Designing a minibinder against molybdenum cofactor guanylyltransferase

The target is molybdenum cofactor guanylyltransferase from Alphaproteobacteria, possibly a single domain of it. Its site combines a hydrophobic patch, formed by strands and a neighboring helix, with a rim of charged side chains and exposed backbone.

Target sequence: MRIAVVILAGGQGRRIGGNKPLRVLAGRTLLNRAVEQARQWSGLVFVAVRDRPQAAGTESFSILDEPGIEGPLAGLAAALREAKALGCDGLLTIPADMPFLPTDLPGRLASAVSGHQAAIAASGGHLHPVCGLWPTSALQYVPGYLSTGNRSLRGFAEAVGYVVVEWPADPADPFFNINAAEDLAAAEQRLR

Starting binder, a helical design of 64 residues: NEEKEEDLKFLRRVAVYLFEKLLKELEESGDYSPEALKEFLRRFFFHVKQAFEDPEFAKRIFGQ

A model of the two together, with the target as the first chain:
């Protein structure tokens, strides 16, 4: 299975002082951490952004979010198109705000799928649709899904068909995400 | 063999894709300075190299 990885980096992070992917955690930006992790998994790494400055200071190939779509589905749709054009079979999505993602993320997701299903990560009983392995054939479902008025990744996963893969949340949740300044402080403490 | 042919087709597809996308960005910027052209080439070779160093591709190339 040939996969590409996309980092969904279009959010602004206003509660954390704006430009969330460019926020620094222990000497490196969240975006740079995500790109470095993704490169351990694939030679094809994209950063999906609403505009080019959101990817500033990183050595990655940026793509623009699909026009007319709001939320992370915009980045997923754009990356599915690029991955399909490149002849990839699958696309792994990750957010920039989860600095502790498990190293076995794509391997376990890929092992769980059969046919043209997506695989979605979960921990502590909570689904994380932004951490998914999507077949590149999922692109065909985008127009029909949008016509229903929905834009959520969970709803899109339901439209494609998906399986869930669970990671333990103990002693620390690998899907911990940074949304506010206190989360950044907690992440700094976890790295110490 | 068949896997090597698929790997070469993939590398060609990636190289063409990257060249076209980066060239379009350069054209849209309107900046054809020597510095912009050098950056275009640097980015092109950087991303082609990343695709060549793909973990699954490297396994097939080195017989692991």

All structures and binding outcomes here are computed predictions, not measurements. Each trial makes one mutation in the incumbent, the best design so far, and is compared with it.

Trial 1. The binder's loop residue Asp54 rests against target Ser42 and Gly43 and hydrogen bonds to the Gly43 backbone. What does Asp54Arg do?

Prediction: It underperforms the starting design in silico. Arginine only grazes those residues, and the hydrogen bond disappears. A long, positive side chain probably fits this target loop less well than a short carboxylate.

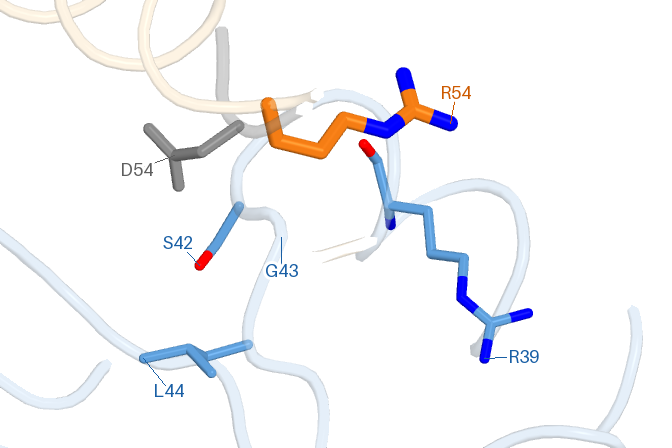
Asp54Arg, with the old side chain in gray, the new one in orange, and target Arg39, Ser42, Gly43 and Leu44 in blue. The close-ups each come from a single predicted structure, whose polar contacts are dashed; only those that persist from model to model count as bonds in the text.

Trial 2. Lys21, in the binder's first helix, lies against target Phe61 and forms a salt bridge with Glu82. How does Lys21His fare?

Prediction: The two designs are about level, so lysine stays. Histidine keeps the Phe61 contact and trades the salt bridge for a hydrogen bond to the backbone of target Ser62, which may offset the loss.

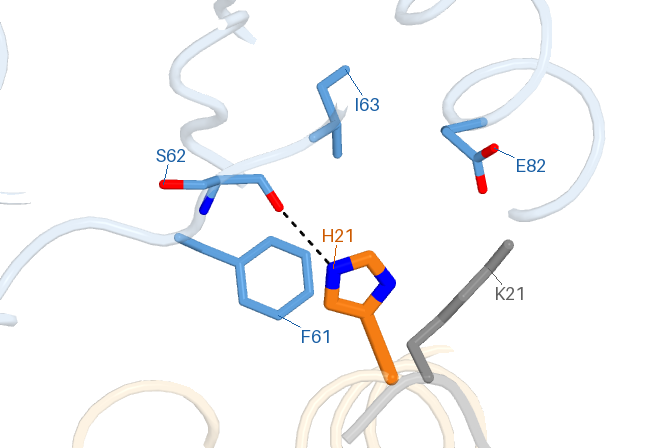
Lys21His beside target Phe61, Ser62 and Glu82.

Trial 3. Farther along that helix, Glu25 forms a salt bridge with target Arg52. What follows from Glu25His?

Prediction: Little changes, and the incumbent stands. Histidine hardly reaches Arg52, suggesting that the salt bridge adds little, as is common for charge pairs exposed to water.

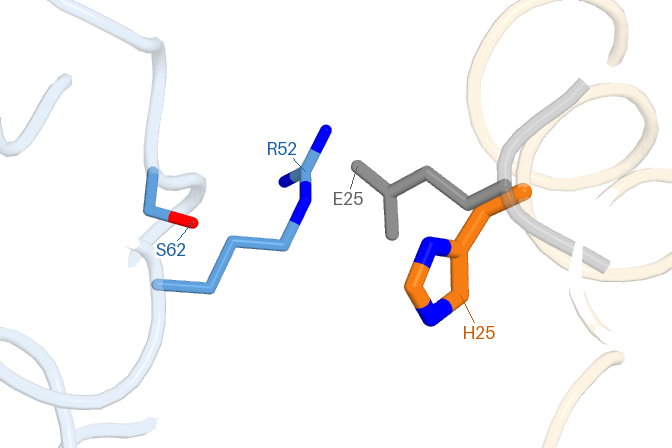
Glu25His near target Arg52 and Ser62.

Trial 4. His47, in the binder's second helix, sits against target Ser60 and Phe61. What is the effect of His47Phe?

Prediction: The variant outperforms the starting design in silico and becomes the incumbent. Phenylalanine touches the same two residues. Its nonpolar ring probably suits the surface around Phe61 better, with no polar nitrogens to strip of water.

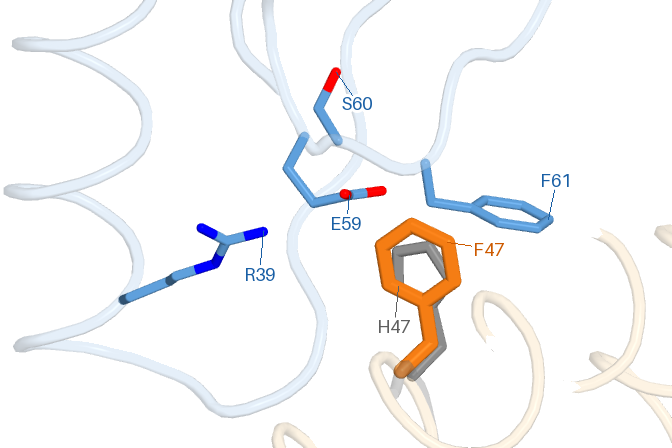
His47Phe with target Glu59, Ser60 and Phe61.

Trial 5. With Phe47 now in place, the binder's Gln50, in the same helix, leans on target Arg39 and hydrogen bonds to it. Does Gln50Asn make a difference?

Prediction: The result is much the same, and glutamine is retained. The shorter amide only brushes target Arg39 and Gly43, so the bond to Arg39 appears dispensable.

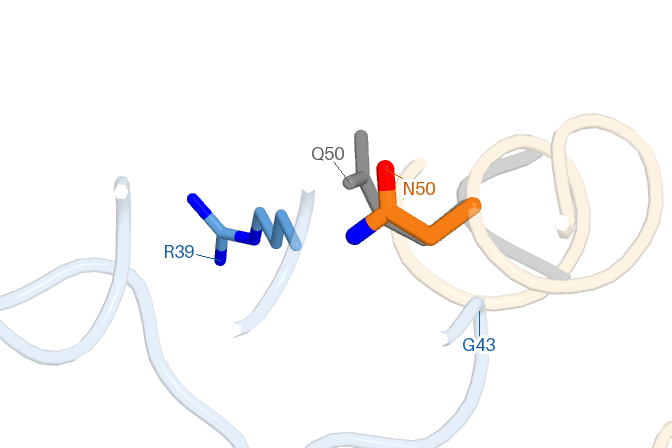
Gln50Asn near target Arg39 and Gly43.

Trial 6. The binder's Phe46, also in the second helix, contacts target Arg39 and Glu59. What happens with Phe46Leu?

Prediction: It roughly matches the incumbent and is not adopted. Leucine keeps the Glu59 contact but loses Arg39. A smaller hydrophobic group seems sufficient along this charged edge.

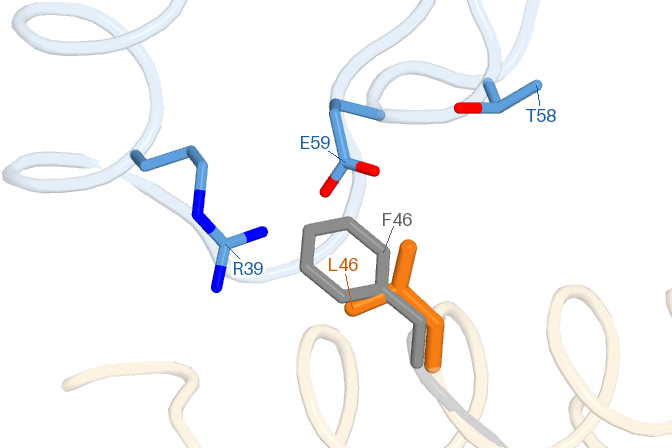
Phe46Leu beside target Arg39, Thr58 and Glu59.

Trial 7. Tyr17, in the binder's first helix, nestles among target Phe46, Phe61, Glu82 and Leu86 and hydrogen bonds to Glu82. How does Tyr17Phe compare?

Prediction: In silico, it underperforms the incumbent. The ring keeps all those neighbors, but without a hydroxyl it cannot bond to Glu82, which is the likely cost.

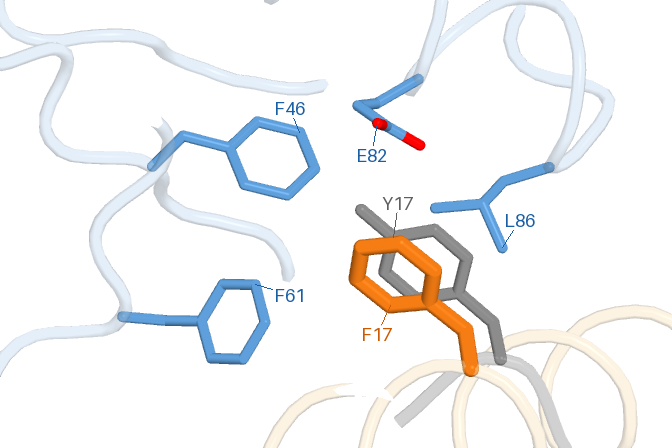
Tyr17Phe among target Phe46, Phe61, Glu82 and Leu86.

Trial 8. Early in the binder's first helix, Asp7 makes a salt bridge with target Arg2. What comes of Asp7Gln?

Prediction: There is no clear change, so aspartate remains. Glutamine hydrogen bonds to Arg2 instead, and binder Glu56 gains contacts with target Met1 and Arg2 while some others lapse. These exchanges may cancel out.

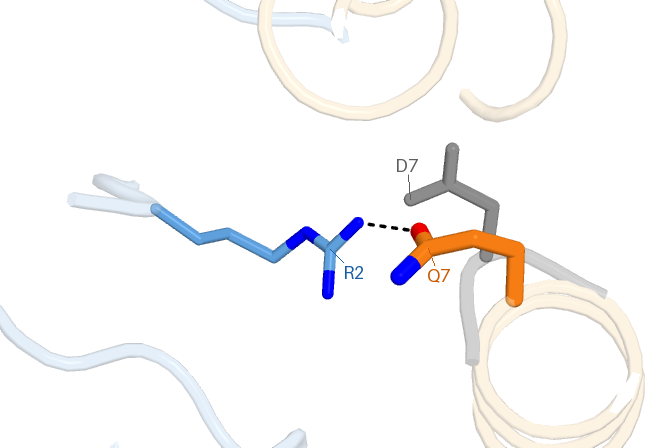
Asp7Gln next to target Arg2.

Trial 9. The binder's Asp54 still lies against target Ser42 and Gly43, bonded to the Gly43 backbone. What does Asp54Ser bring?

Prediction: This variant underperforms in silico. Serine makes only faint contact with Gly43 and lacks the hydrogen bond. Being small and polar is apparently not enough, and aspartate's reach or charge may be needed.

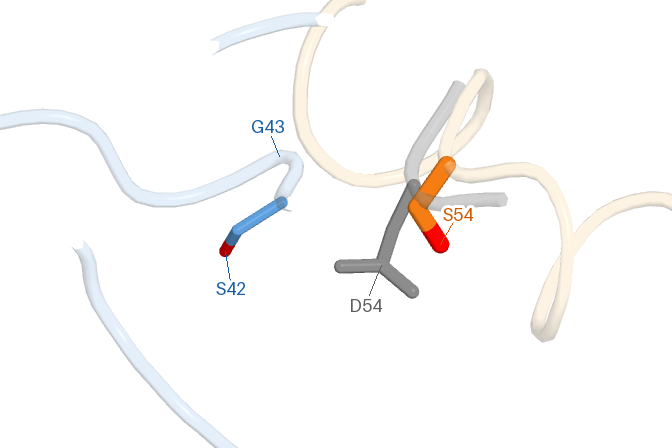
Asp54Ser beside target Ser42 and Gly43.

Trial 10. Leu18, in the binder's first helix, presses against target Phe61. How does the design respond to Leu18Met?

Prediction: It outperforms the incumbent in silico, and Met18 is carried forward alongside Phe47. Methionine also contacts Phe61, and its flexible, unbranched chain may settle more easily against the ring. Nearby contacts rearrange, with binder Tyr17 reaching target Ala85 and binder Lys21 lying along Glu82, so the benefit may be partly indirect.

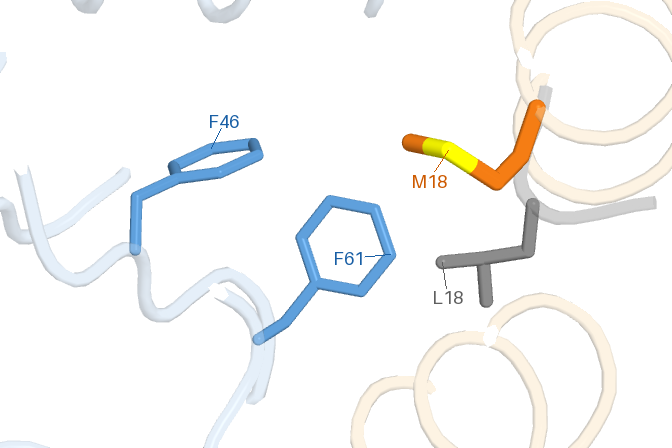
Leu18Met with target Phe46 and Phe61.

Trial 11. In the new incumbent, binder Asp54 keeps its contacts with target Ser42 and Gly43, including the backbone hydrogen bond. What about Asp54Tyr?

Prediction: Tyrosine underperforms aspartate in silico. It spreads over target Trp41, Ser42 and Gly43 and bonds to the backbone of Trp41 instead of Gly43. Binder Glu53 loses its salt bridge with target Arg39, and binder Pro55 leaves Gln40 and Ser42. All three replacements give up the Gly43 bond, a plausible common cause.

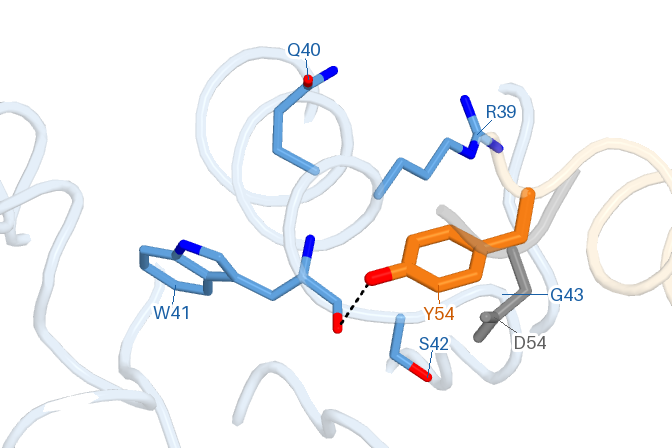
Asp54Tyr alongside target Arg39, Gln40, Trp41, Ser42 and Gly43.

Trial 12. Arg13, in the binder's first helix, hydrogen bonds to the backbone of target Ala85 and rests on Leu86. Where does Arg13Ala leave the design?

Prediction: It underperforms by a wide margin in silico. Alanine loses the hydrogen bond and scarcely meets Leu86, while contacts around target Phe61 reshuffle. These changes alone do not establish why the drop is so large.

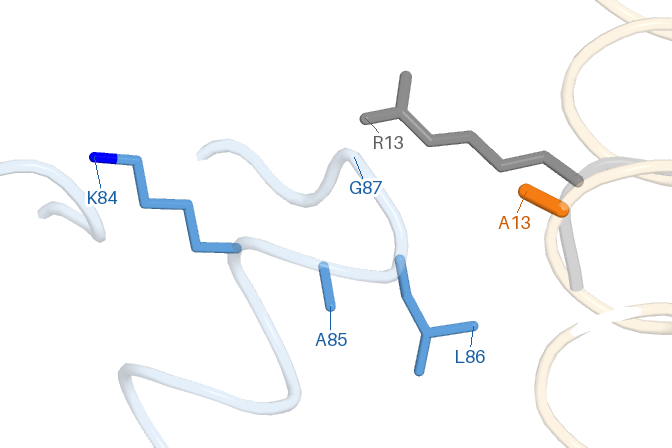
Arg13Ala near target Lys84, Ala85, Leu86 and Gly87.

Trial 13. The neighboring binder residue, Val14, also touches target Leu86. What is the result of Val14Ala?

Prediction: It comes out about even, and valine is kept. Alanine has little contact with Leu86, and binder Arg13 and Tyr17 lose some packing too. Valine's extra bulk seems to contribute little.

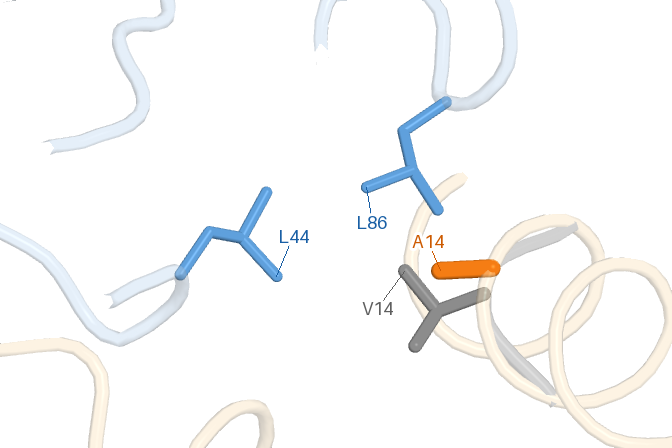
Val14Ala with target Leu44 and Leu86.

Trial 14. The incumbent retains Arg13, bonded to the backbone of target Ala85 and lying on Leu86. How does Arg13Asn perform?

Prediction: It is roughly on a par with the incumbent, which stays. Asparagine makes no lasting contact with the target, so losing arginine's contacts cannot by itself explain the alanine result. A polar side chain may be preferred here, but the contacts do not show why.

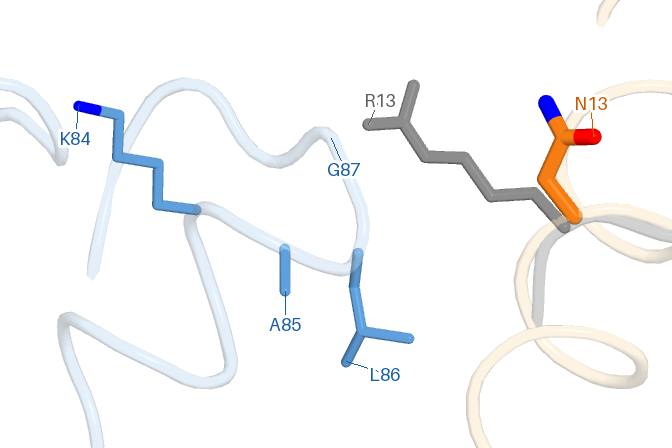
Arg13Asn near target Lys84, Ala85, Leu86 and Gly87.

Trial 15. The binder's Tyr17 now sits against target Glu82, Ala85 and Leu86, still hydrogen bonded to Glu82. What does Tyr17Met do?

Prediction: The variant heavily underperforms in silico. It cannot be placed reliably on the target, so its contacts are unknown. Phenylalanine lacks only the hydroxyl, whereas methionine lacks the ring as well, which suggests that both parts of tyrosine matter.

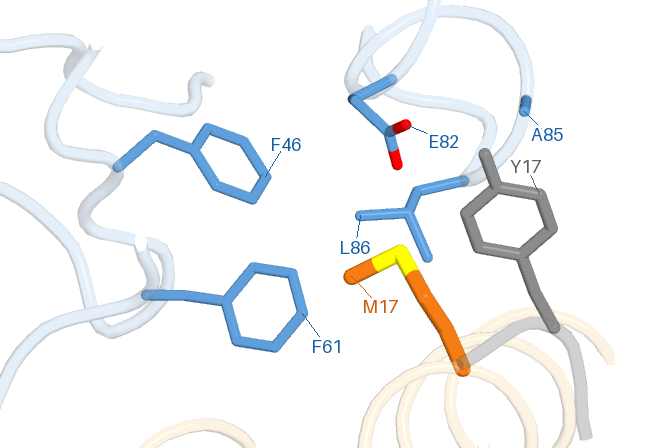
Tyr17Met with target Phe46, Phe61, Glu82, Ala85 and Leu86.

Trial 16. Pro55 begins the binder's third helix and fits against target Gln40, Trp41 and Ser42. What happens with Pro55Phe?

Prediction: In silico, it underperforms the incumbent by a long way. The binder shifts on the target, and phenylalanine meets target Arg2 instead, while binder Val14, Tyr17 and Lys21 lose packing on the target helix. Proline's compact, rigid ring probably both fits the surface and shapes the adjoining binder loop.

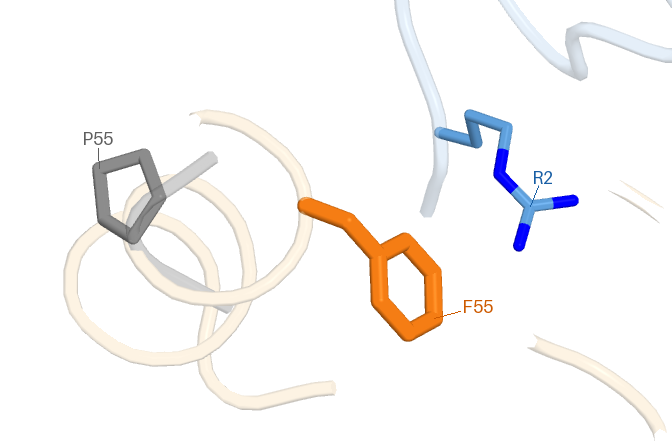
Pro55Phe near target Arg2, with the old binder laid onto the new pose.

Trial 17. Leu22, in the binder's first helix, contacts target Phe61. How does Leu22Lys turn out?

Prediction: It underperforms sharply in silico, and no dependable bound arrangement emerges. A charge in this hydrophobic cluster could disturb the contact with Phe61, the binder's own packing, or both.

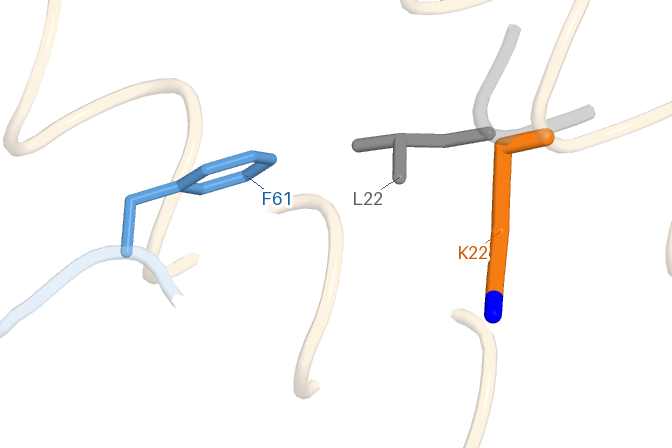
Leu22Lys near target Phe61, with the variant laid onto the earlier design's pose.

The best design overall is His47Phe/Leu18Met, which far outperforms the starting binder in silico and has a confidently predicted interface.

Its sequence: NEEKEEDLKFLRRVAVYMFEKLLKELEESGDYSPEALKEFLRRFFFFVKQAFEDPEFAKRIFGQ

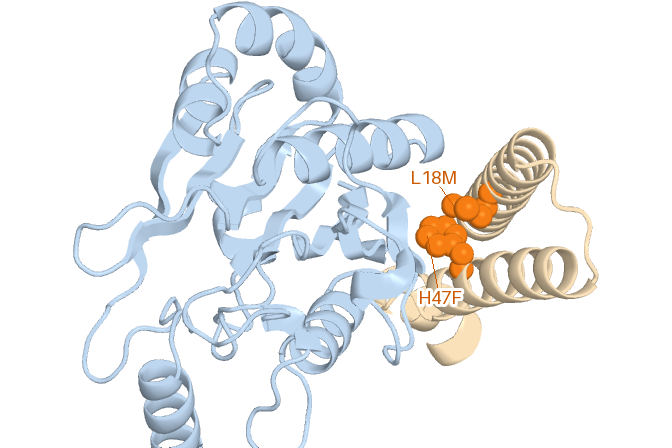
The whole complex, with the target in pale blue, the binder in pale orange, and the side chains changed by His47Phe/Leu18Met as orange spheres.

Against this target, the predictions favor nonpolar side chains around its Phe61. Binder Met18, Leu22 and Phe47 all meet that ring, and in the final complex Phe47 also reaches target Leu44, Phe46 and Leu86. On one side of this cluster, they favor tyrosine at binder position 17, with its ring against the target helix and its hydroxyl bonded to Glu82. On the other, they favor binder Asp54, bonded to the backbone of target Gly43, followed by the compact Pro55.

Binder positions 7, 14, 21, 25, 46 and 50 each tolerate the one substitution tried, so a modelled contact is not necessarily an important one. Position 13 accepts arginine or asparagine, but the predictions strongly disfavor alanine there. They also argue against lysine at position 22, phenylalanine in place of Pro55, removing the hydroxyl or ring of Tyr17, and exchanging Asp54 for a side chain that gives up its bond to the target loop.